The target is a Roadblock/LC7 domain-containing protein from an Armatimonadota bacterium, and the sequence shown may be just one domain of it.

Target sequence: MEVSVLEAISRMLHIAVEEQGSTLYVQVGDGTEVILRGEESERRILKGPQRVFDQLRSRLLHMARLPAHDPSITREGEILYLVDGQMHTFLFRETRSLLDSRSRLLTLRCLTVE

The binder is an antibody Fv, made of heavy-chain (HC) and light-chain (LC) variable domains.

Starting design: VH: EVKLLESGPGLVQPSQTLSLTCTVSGFSLTSNSVSWVRQPPGKGLEWIAAILSDGREKYNSALKSRLSINRDTSKSQVFLKMNSLQTEDTAIYFCTRLLGVITLDYWGPGTMVTVSS VL: DIQMTQSPPSLSASLGDKVTITCQASQDIDRLLAWYQQKPGKAPRQLIRYANDLVLGTPSRFSGSGSGRDFSFSISNVASEDIASYYCLQTLTPFTFGAGTKLEIK

The site spans strands bearing Tyr25, Gln27, Arg37, Glu42, Arg93 and Thr95, and loops bearing Asp30, Ile73 and Arg96 to Asp100. Binder residues are marked HC or LC, and unmarked residues belong to the target. Numbering runs sequentially along each chain and follows no antibody scheme. All structures and binding effects here, however believable, are computed rather than measured. Each mutant is made from, and compared with, the best design so far, called the working design.

Q: HC Asp105, in CDR-H3, packs against Arg37 and forms a salt bridge with it. What does HC Asp105Thr do?

A: The mutant is predicted to bind worse and is set aside. Threonine finds no lasting contact, and HC Ile102 loses Arg96. A neutral side chain probably cannot replace the charge pairing.

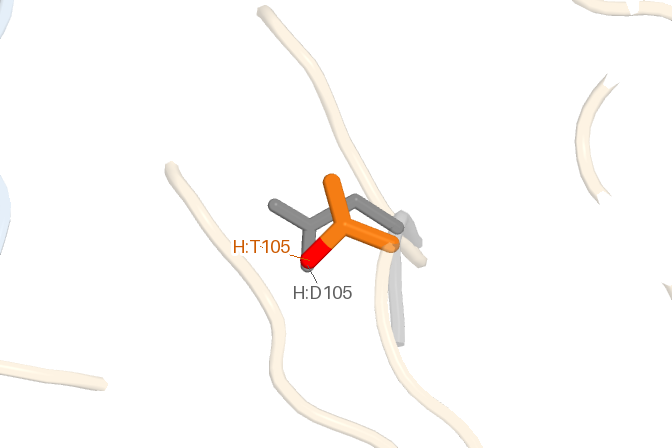
HC Asp105Thr, with the old binder laid onto the new pose and no target residue near enough to draw; close-ups show old side chains gray, new ones orange and target residues blue. Here and below, any dashes link polar atoms that lie close in one sampled model; the description keeps to bonds found in a majority of the models.

Q: HC Ser31 hydrogen-bonds to Glu33, HC Leu99 rests on Tyr25 and Leu105, LC Arg31 pairs with Glu76, and LC Arg49 lies near Arg37. What follows from combining HC Ser31Asn, HC Leu99Val, LC Arg31Gly and LC Arg49Asn?

A: Predicted affinity is far lower, and the set is dropped. No reliable pose emerges, so the contacts cannot explain the loss.

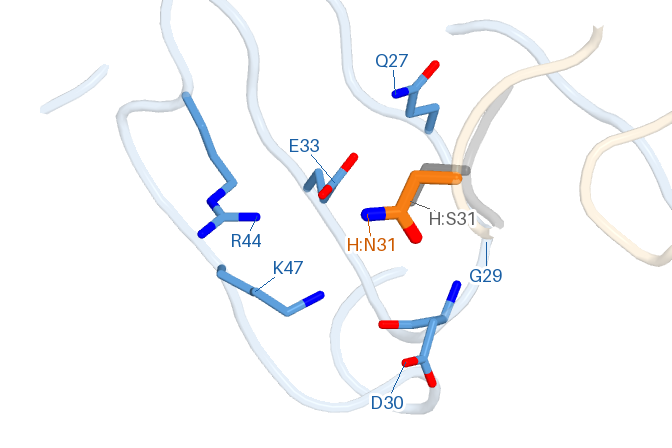
HC Ser31Asn, laid onto the earlier design's pose, with Gln27, Asp30 and Glu33.

Q: In CDR-H3, HC Leu99 covers Tyr25 and Leu105, HC Gly100 grazes Ser97 and Ser103, and HC Ile102 packs on Thr95 and Arg96. LC Thr93 brushes Leu98 and Leu99. How about HC Leu99Val, HC Gly100Asn, HC Ile102Thr and LC Thr93Asp together?

A: They are predicted to weaken binding greatly and are discarded. The pose shifts. HC Asn100 hydrogen-bonds to Gln27 and the Val28 backbone, and LC Asp93 meets Leu98, but HC Val99 and HC Thr102 touch almost nothing. Lost hydrophobic packing may be the cost, though no change is isolated.

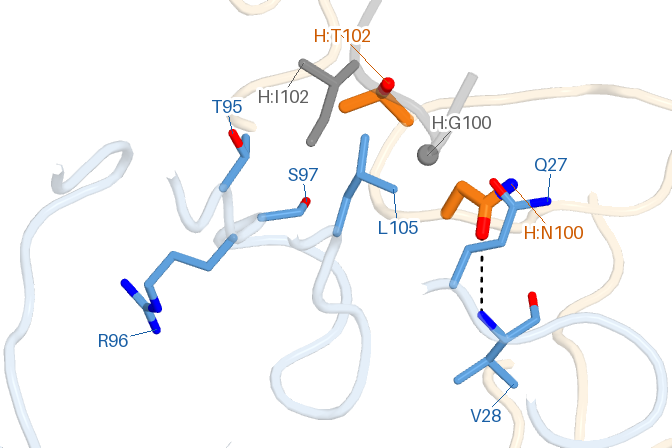
HC Gly100Asn and HC Ile102Thr, with Gln27, Val28, Thr95 and Arg96.

Q: HC Arg56, in CDR-H2, forms a salt bridge with Asp100 but also sits near Arg102. What happens when HC Arg56Glu reverses its charge?

A: Predicted affinity is lower, so arginine stays. Glutamate makes no stable contact, the pose moves, and HC Asp54 loses its salt bridge to Arg102. Acidic Asp100 likely prefers a positive partner.

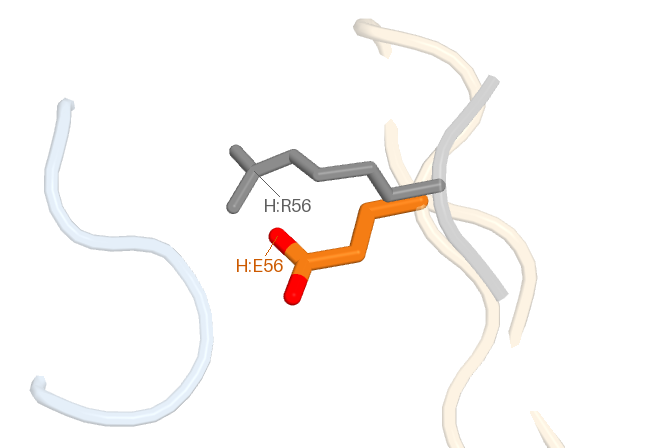
HC Arg56Glu, with the old binder laid onto the new pose and no target residue near enough to draw.

Q: LC Tyr50, in CDR-L2, lies against Arg93 and Thr95. How does LC Tyr50Asn fare?

A: It is predicted to bind better and becomes the working design. Asparagine keeps Arg93 but not Thr95, and the salt bridge from HC Asp54 to Arg102 disappears. These contacts do not explain the gain; perhaps a smaller polar group fits more easily beside Arg93.

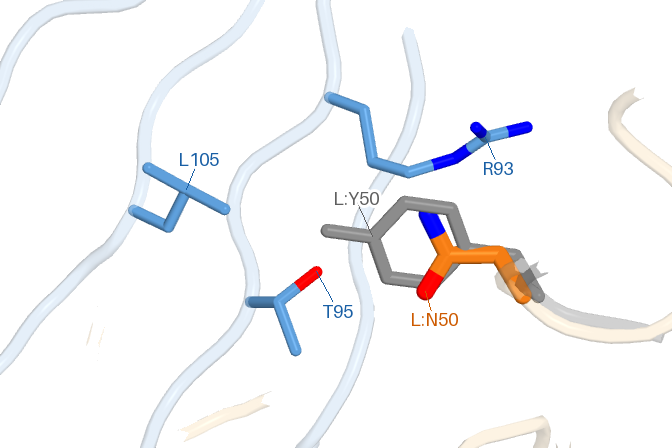
LC Tyr50Asn, with Arg93, Thr95 and Leu105.

Q: LC Leu92, in CDR-L3, packs against Ile73 and Leu98. What is the effect of LC Leu92Phe?

A: The change is predicted to weaken binding, and leucine remains. Phenylalanine touches the same pair, but the pose shifts, costing HC Arg56 its salt bridge and HC Val101 its backbone hydrogen bond to Ser97. The ring may be too bulky for this patch.

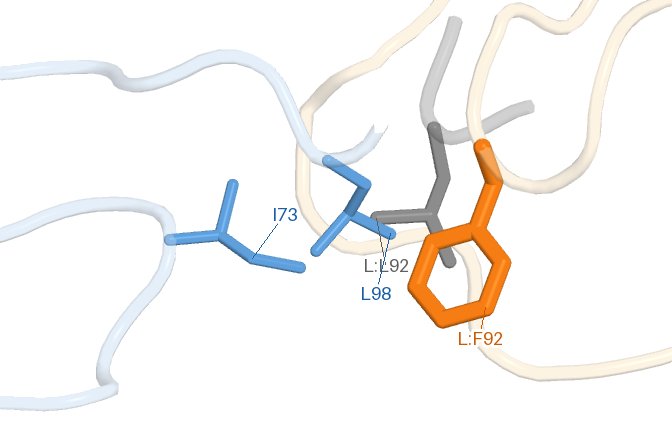
LC Leu92Phe, with Ile73 and Leu98.

Q: HC Gly100 skims Ser97 and Ser103, HC Ile102 lies along Thr95 to Ser97, LC Arg31 pairs with Glu76, and LC Asn50 touches Arg93. What comes of HC Gly100Asn, HC Ile102Thr, LC Arg31Lys and LC Asn50Tyr?

A: This mutant is predicted to bind far worse and is dropped, with no dependable pose to inspect. It undoes the earlier gain and repeats two CDR-H3 changes from another poor mutant, but their separate effects are unknown.

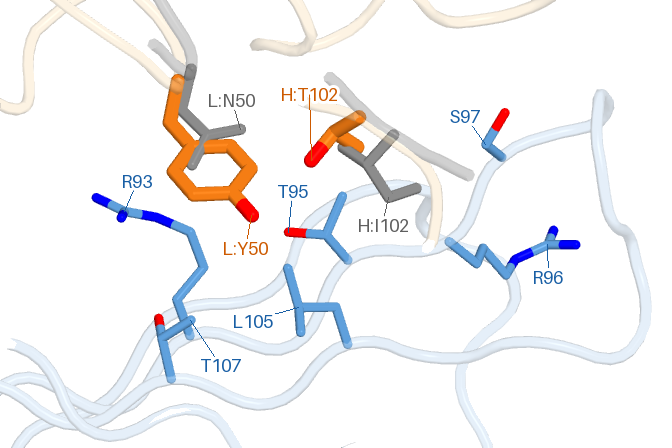
LC Asn50Tyr and HC Ile102Thr, with Arg93, Thr95, Arg96 and Ser97.

Q: HC Thr30 shares a backbone hydrogen bond with Asp30, and HC Ser31 bonds to Glu33. LC Asp30 contacts Ile73 and Thr74, and LC Leu92 contacts Ile73 and Leu98. What about HC Thr30Glu, HC Ser31Arg, LC Asp30Ser and LC Leu92Gly?

A: Predicted affinity is much lower, and none is kept. The pose is again uncertain. Glycine would strip away hydrophobic packing and glutamate might repel Asp30, but both explanations are guesses.

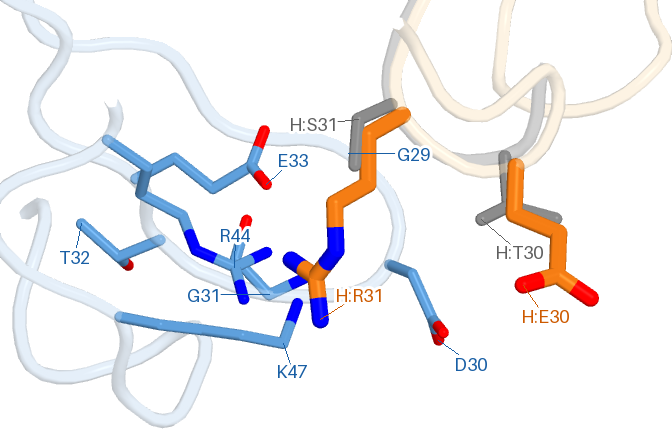
HC Ser31Arg and HC Thr30Glu, laid onto the earlier design's pose, with Asp30, Gly31 and Glu33.

Q: HC Tyr106, at the end of CDR-H3, packs on Arg37 and hydrogen-bonds to it. What does HC Tyr106Trp bring?

A: It is predicted to strengthen binding and joins the working design. Tryptophan covers Arg37, Glu40 and Ser41 and hydrogen-bonds to Glu42, while HC Ser33 and HC Leu52 pick up Asp30. The broader ring, with its NH donor, probably suits this charged surface.

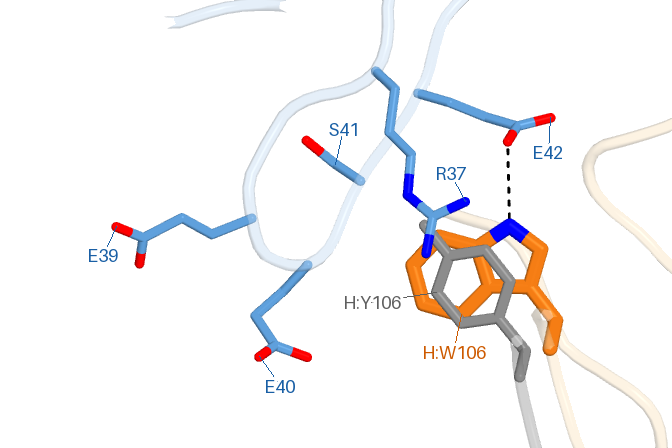
HC Tyr106Trp, with Arg37, Glu40, Ser41 and Glu42.

Q: HC Ser33, in CDR-H1, hydrogen-bonds to Asp30. In CDR-L3, LC Thr93 and LC Pro94 have no regular partner, and LC Phe95 packs on Leu99. How do HC Ser33Arg, LC Thr93Asp, LC Pro94Ile and LC Phe95Met perform together?

A: Predicted affinity is higher, and all four enter the working design. HC Arg33 forms a salt bridge with Asp30 and hydrogen-bonds to its backbone and to Gln27. LC Asp93 packs on Leu98, while LC Ile94 and LC Met95 only graze Leu99. The backbones of LC Thr91 and LC Leu92 now bond to Ser97. Both the new charge pair and the CDR-L3 contacts could help, and the credit cannot be divided.

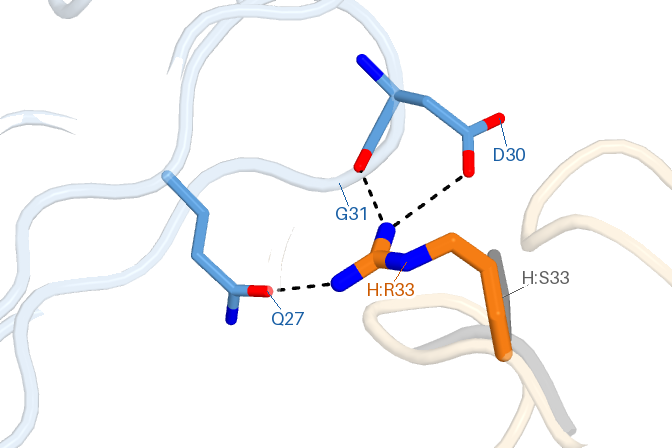
HC Ser33Arg, with Gln27, Asp30 and Gly31.

Q: HC Asp105 still pairs with Arg37, though it also lies near acidic Glu42. What results from HC Asp105Met?

A: The mutant is predicted to bind much worse, so aspartate stays. Methionine, like threonine, holds no steady contact, and HC Val101 loses its bond to Ser97. The salt bridge seems to outweigh any repulsion from Glu42.

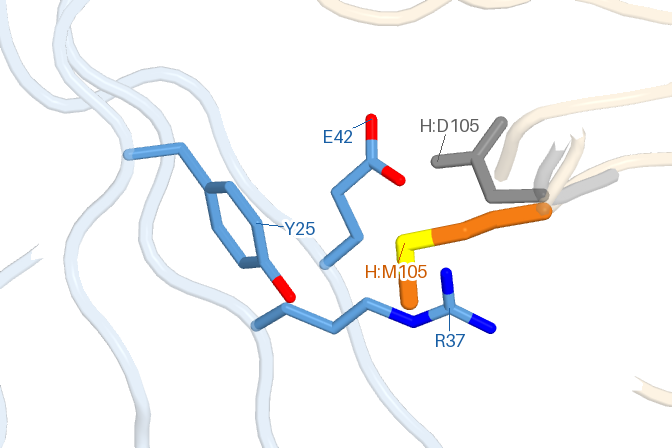
HC Asp105Met, with Tyr25, Arg37 and Glu42.

Q: LC Arg31, in CDR-L1, forms a salt bridge with Glu76 and sits close to Arg93. What does LC Arg31Glu do?

A: Predicted affinity is about the same, and the working design stands. Glutamate gives up the bridge and faces Glu76 with a like charge. Relief from Arg93 may compensate, or this pairing may simply matter little.

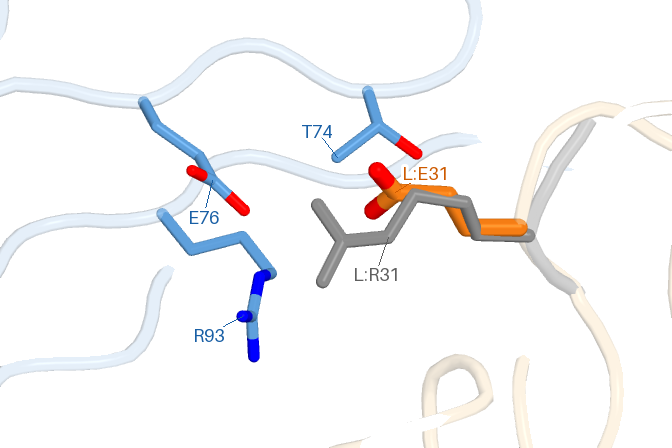
LC Arg31Glu, with Thr74, Glu76 and Arg93.

Q: HC Lys58 packs on Leu99 and bonds to its backbone, and LC Leu32 rests on Ile73 and Thr95. LC Asp53 pairs with Arg93 and Arg109, and LC Leu56 touches Gly21, Gly38 and Glu39. What follows from HC Lys58Leu, LC Leu32Arg, LC Asp53Met and LC Leu56Ile?

A: Together they are predicted to weaken binding sharply and are dropped. HC Leu58 loses the hydrogen bond, and LC Met53 loses both salt bridges. LC Arg32 trades Thr95 for the Arg96 backbone, and LC Ile56 moves toward Ser22 and Thr23. The missing bridges are a plausible cause, though not one tested alone.

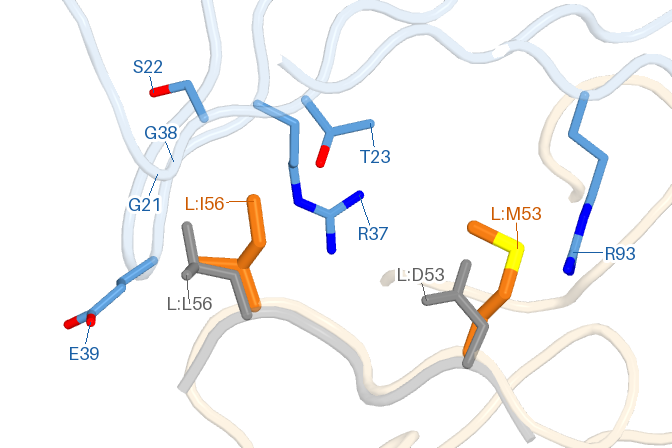
LC Leu56Ile and LC Asp53Met, with Ser22, Thr23, Glu39 and Arg93.

Q: LC Asp30, in CDR-L1, packs on Ile73 and hydrogen-bonds to Thr74. How does LC Asp30Tyr compare?

A: It is predicted to bind about equally well and is not adopted. Tyrosine keeps Ile73 and loses Thr74, suggesting that this hydrogen bond is dispensable.

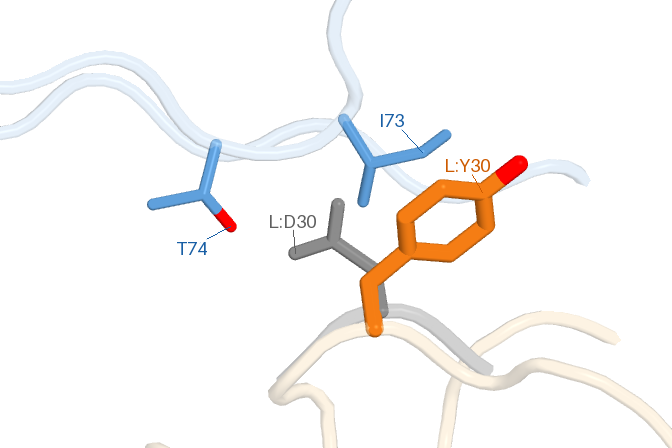
LC Asp30Tyr, with Ile73 and Thr74.

Q: HC Ser31, in CDR-H1, now only packs against Glu33. What happens with HC Ser31Thr?

A: The change leaves predicted affinity essentially level, so serine remains. Threonine adds a hydrogen bond to Glu33, but the two CDR-L3 backbone bonds to Ser97 vanish. Gain and loss may cancel.

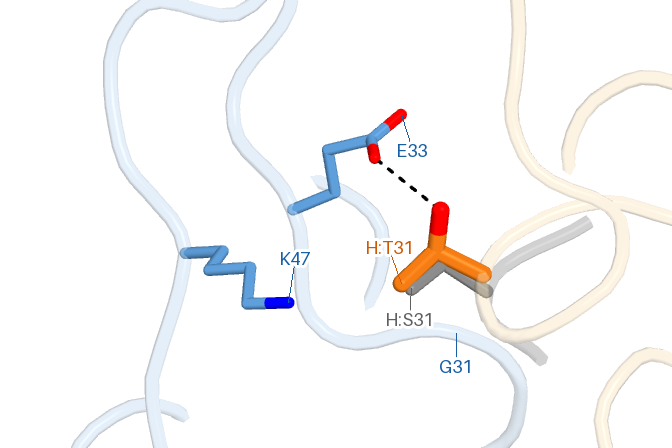
HC Ser31Thr, with Gly31, Glu33 and Lys47.

Q: LC Leu32, in CDR-L1, sits against Ile73 and Thr95. What is the effect of LC Leu32Phe?

A: Predicted affinity is far lower, and leucine is retained. Phenylalanine also reaches Arg96, but HC Ile102 loses that contact, and hydrogen bonds from LC Asp30 to Thr74 and LC Thr91 to Ser97 disappear. The ring probably crowds its neighbours.

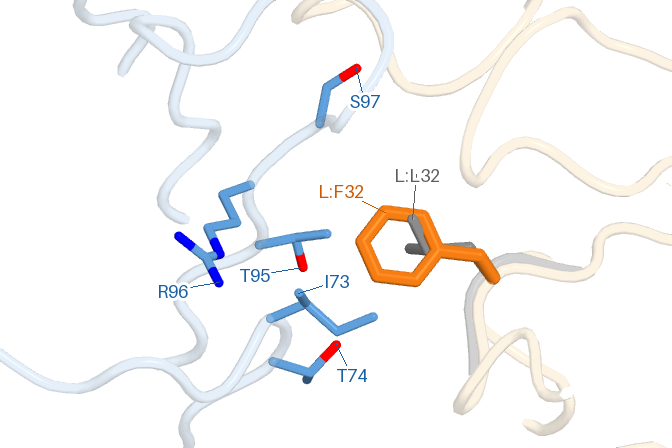
LC Leu32Phe, with Ile73, Thr95 and Arg96.

Q: HC Trp106 spans Arg37, Glu40 and Ser41 and bonds to Glu42. What does HC Trp106Tyr do in the present design?

A: It is predicted to bind far worse, so tryptophan stays. Tyrosine makes no lasting contact, the pose shifts, and HC Arg33 loses Gln27 while gaining Asp100. Tryptophan appears to help anchor the whole arrangement.

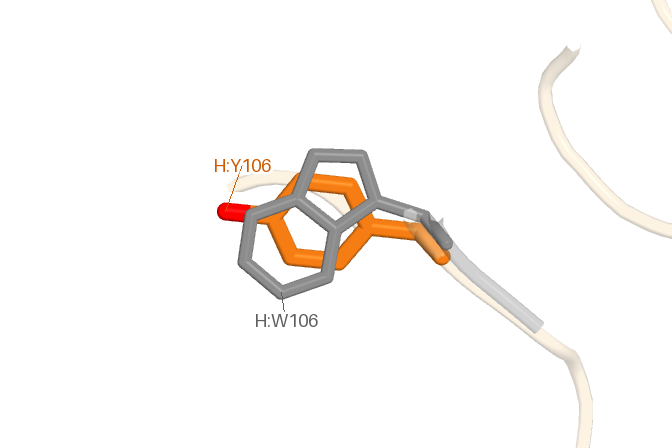
HC Trp106Tyr, with the old binder laid onto the new pose and no target residue near enough to draw.

The best design carries HC Ser33Arg, HC Tyr106Trp, LC Tyr50Asn, LC Thr93Asp, LC Pro94Ile and LC Phe95Met. It is predicted to bind far better than the start, with a confidently modelled interface.

Final design: VH: EVKLLESGPGLVQPSQTLSLTCTVSGFSLTSNRVSWVRQPPGKGLEWIAAILSDGREKYNSALKSRLSINRDTSKSQVFLKMNSLQTEDTAIYFCTRLLGVITLDWWGPGTMVTVSS VL: DIQMTQSPPSLSASLGDKVTITCQASQDIDRLLAWYQQKPGKAPRQLIRNANDLVLGTPSRFSGSGSGRDFSFSISNVASEDIASYYCLQTLDIMTFGAGTKLEIK

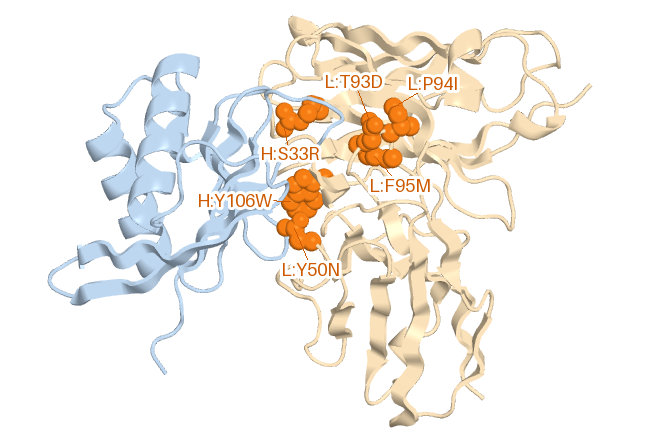
The whole final complex, with the target pale blue, the binder pale orange and side chains that differ from the start as orange spheres.

The predictions most clearly favor tryptophan at HC 106 and aspartate at HC 105, facing the Arg37 and Glu42 region. They also favor arginine at HC 56 near Asp100, asparagine over tyrosine at LC 50 beside Arg93, and leucine at LC 32 and LC 92 against Ile73.

Other preferences rest on grouped changes and are less certain: arginine at HC 33 for Asp30, aspartate at LC 53 for Arg93 and Arg109, and hydrophobic HC Leu99 and HC Ile102 around Leu105. LC 30, LC 31 and HC 31 tolerate the single changes tried.

The predictions argue against neutralizing HC 105, making HC 56 acidic, returning HC 106 to tyrosine, or putting phenylalanine in place of the two leucines beside Ile73.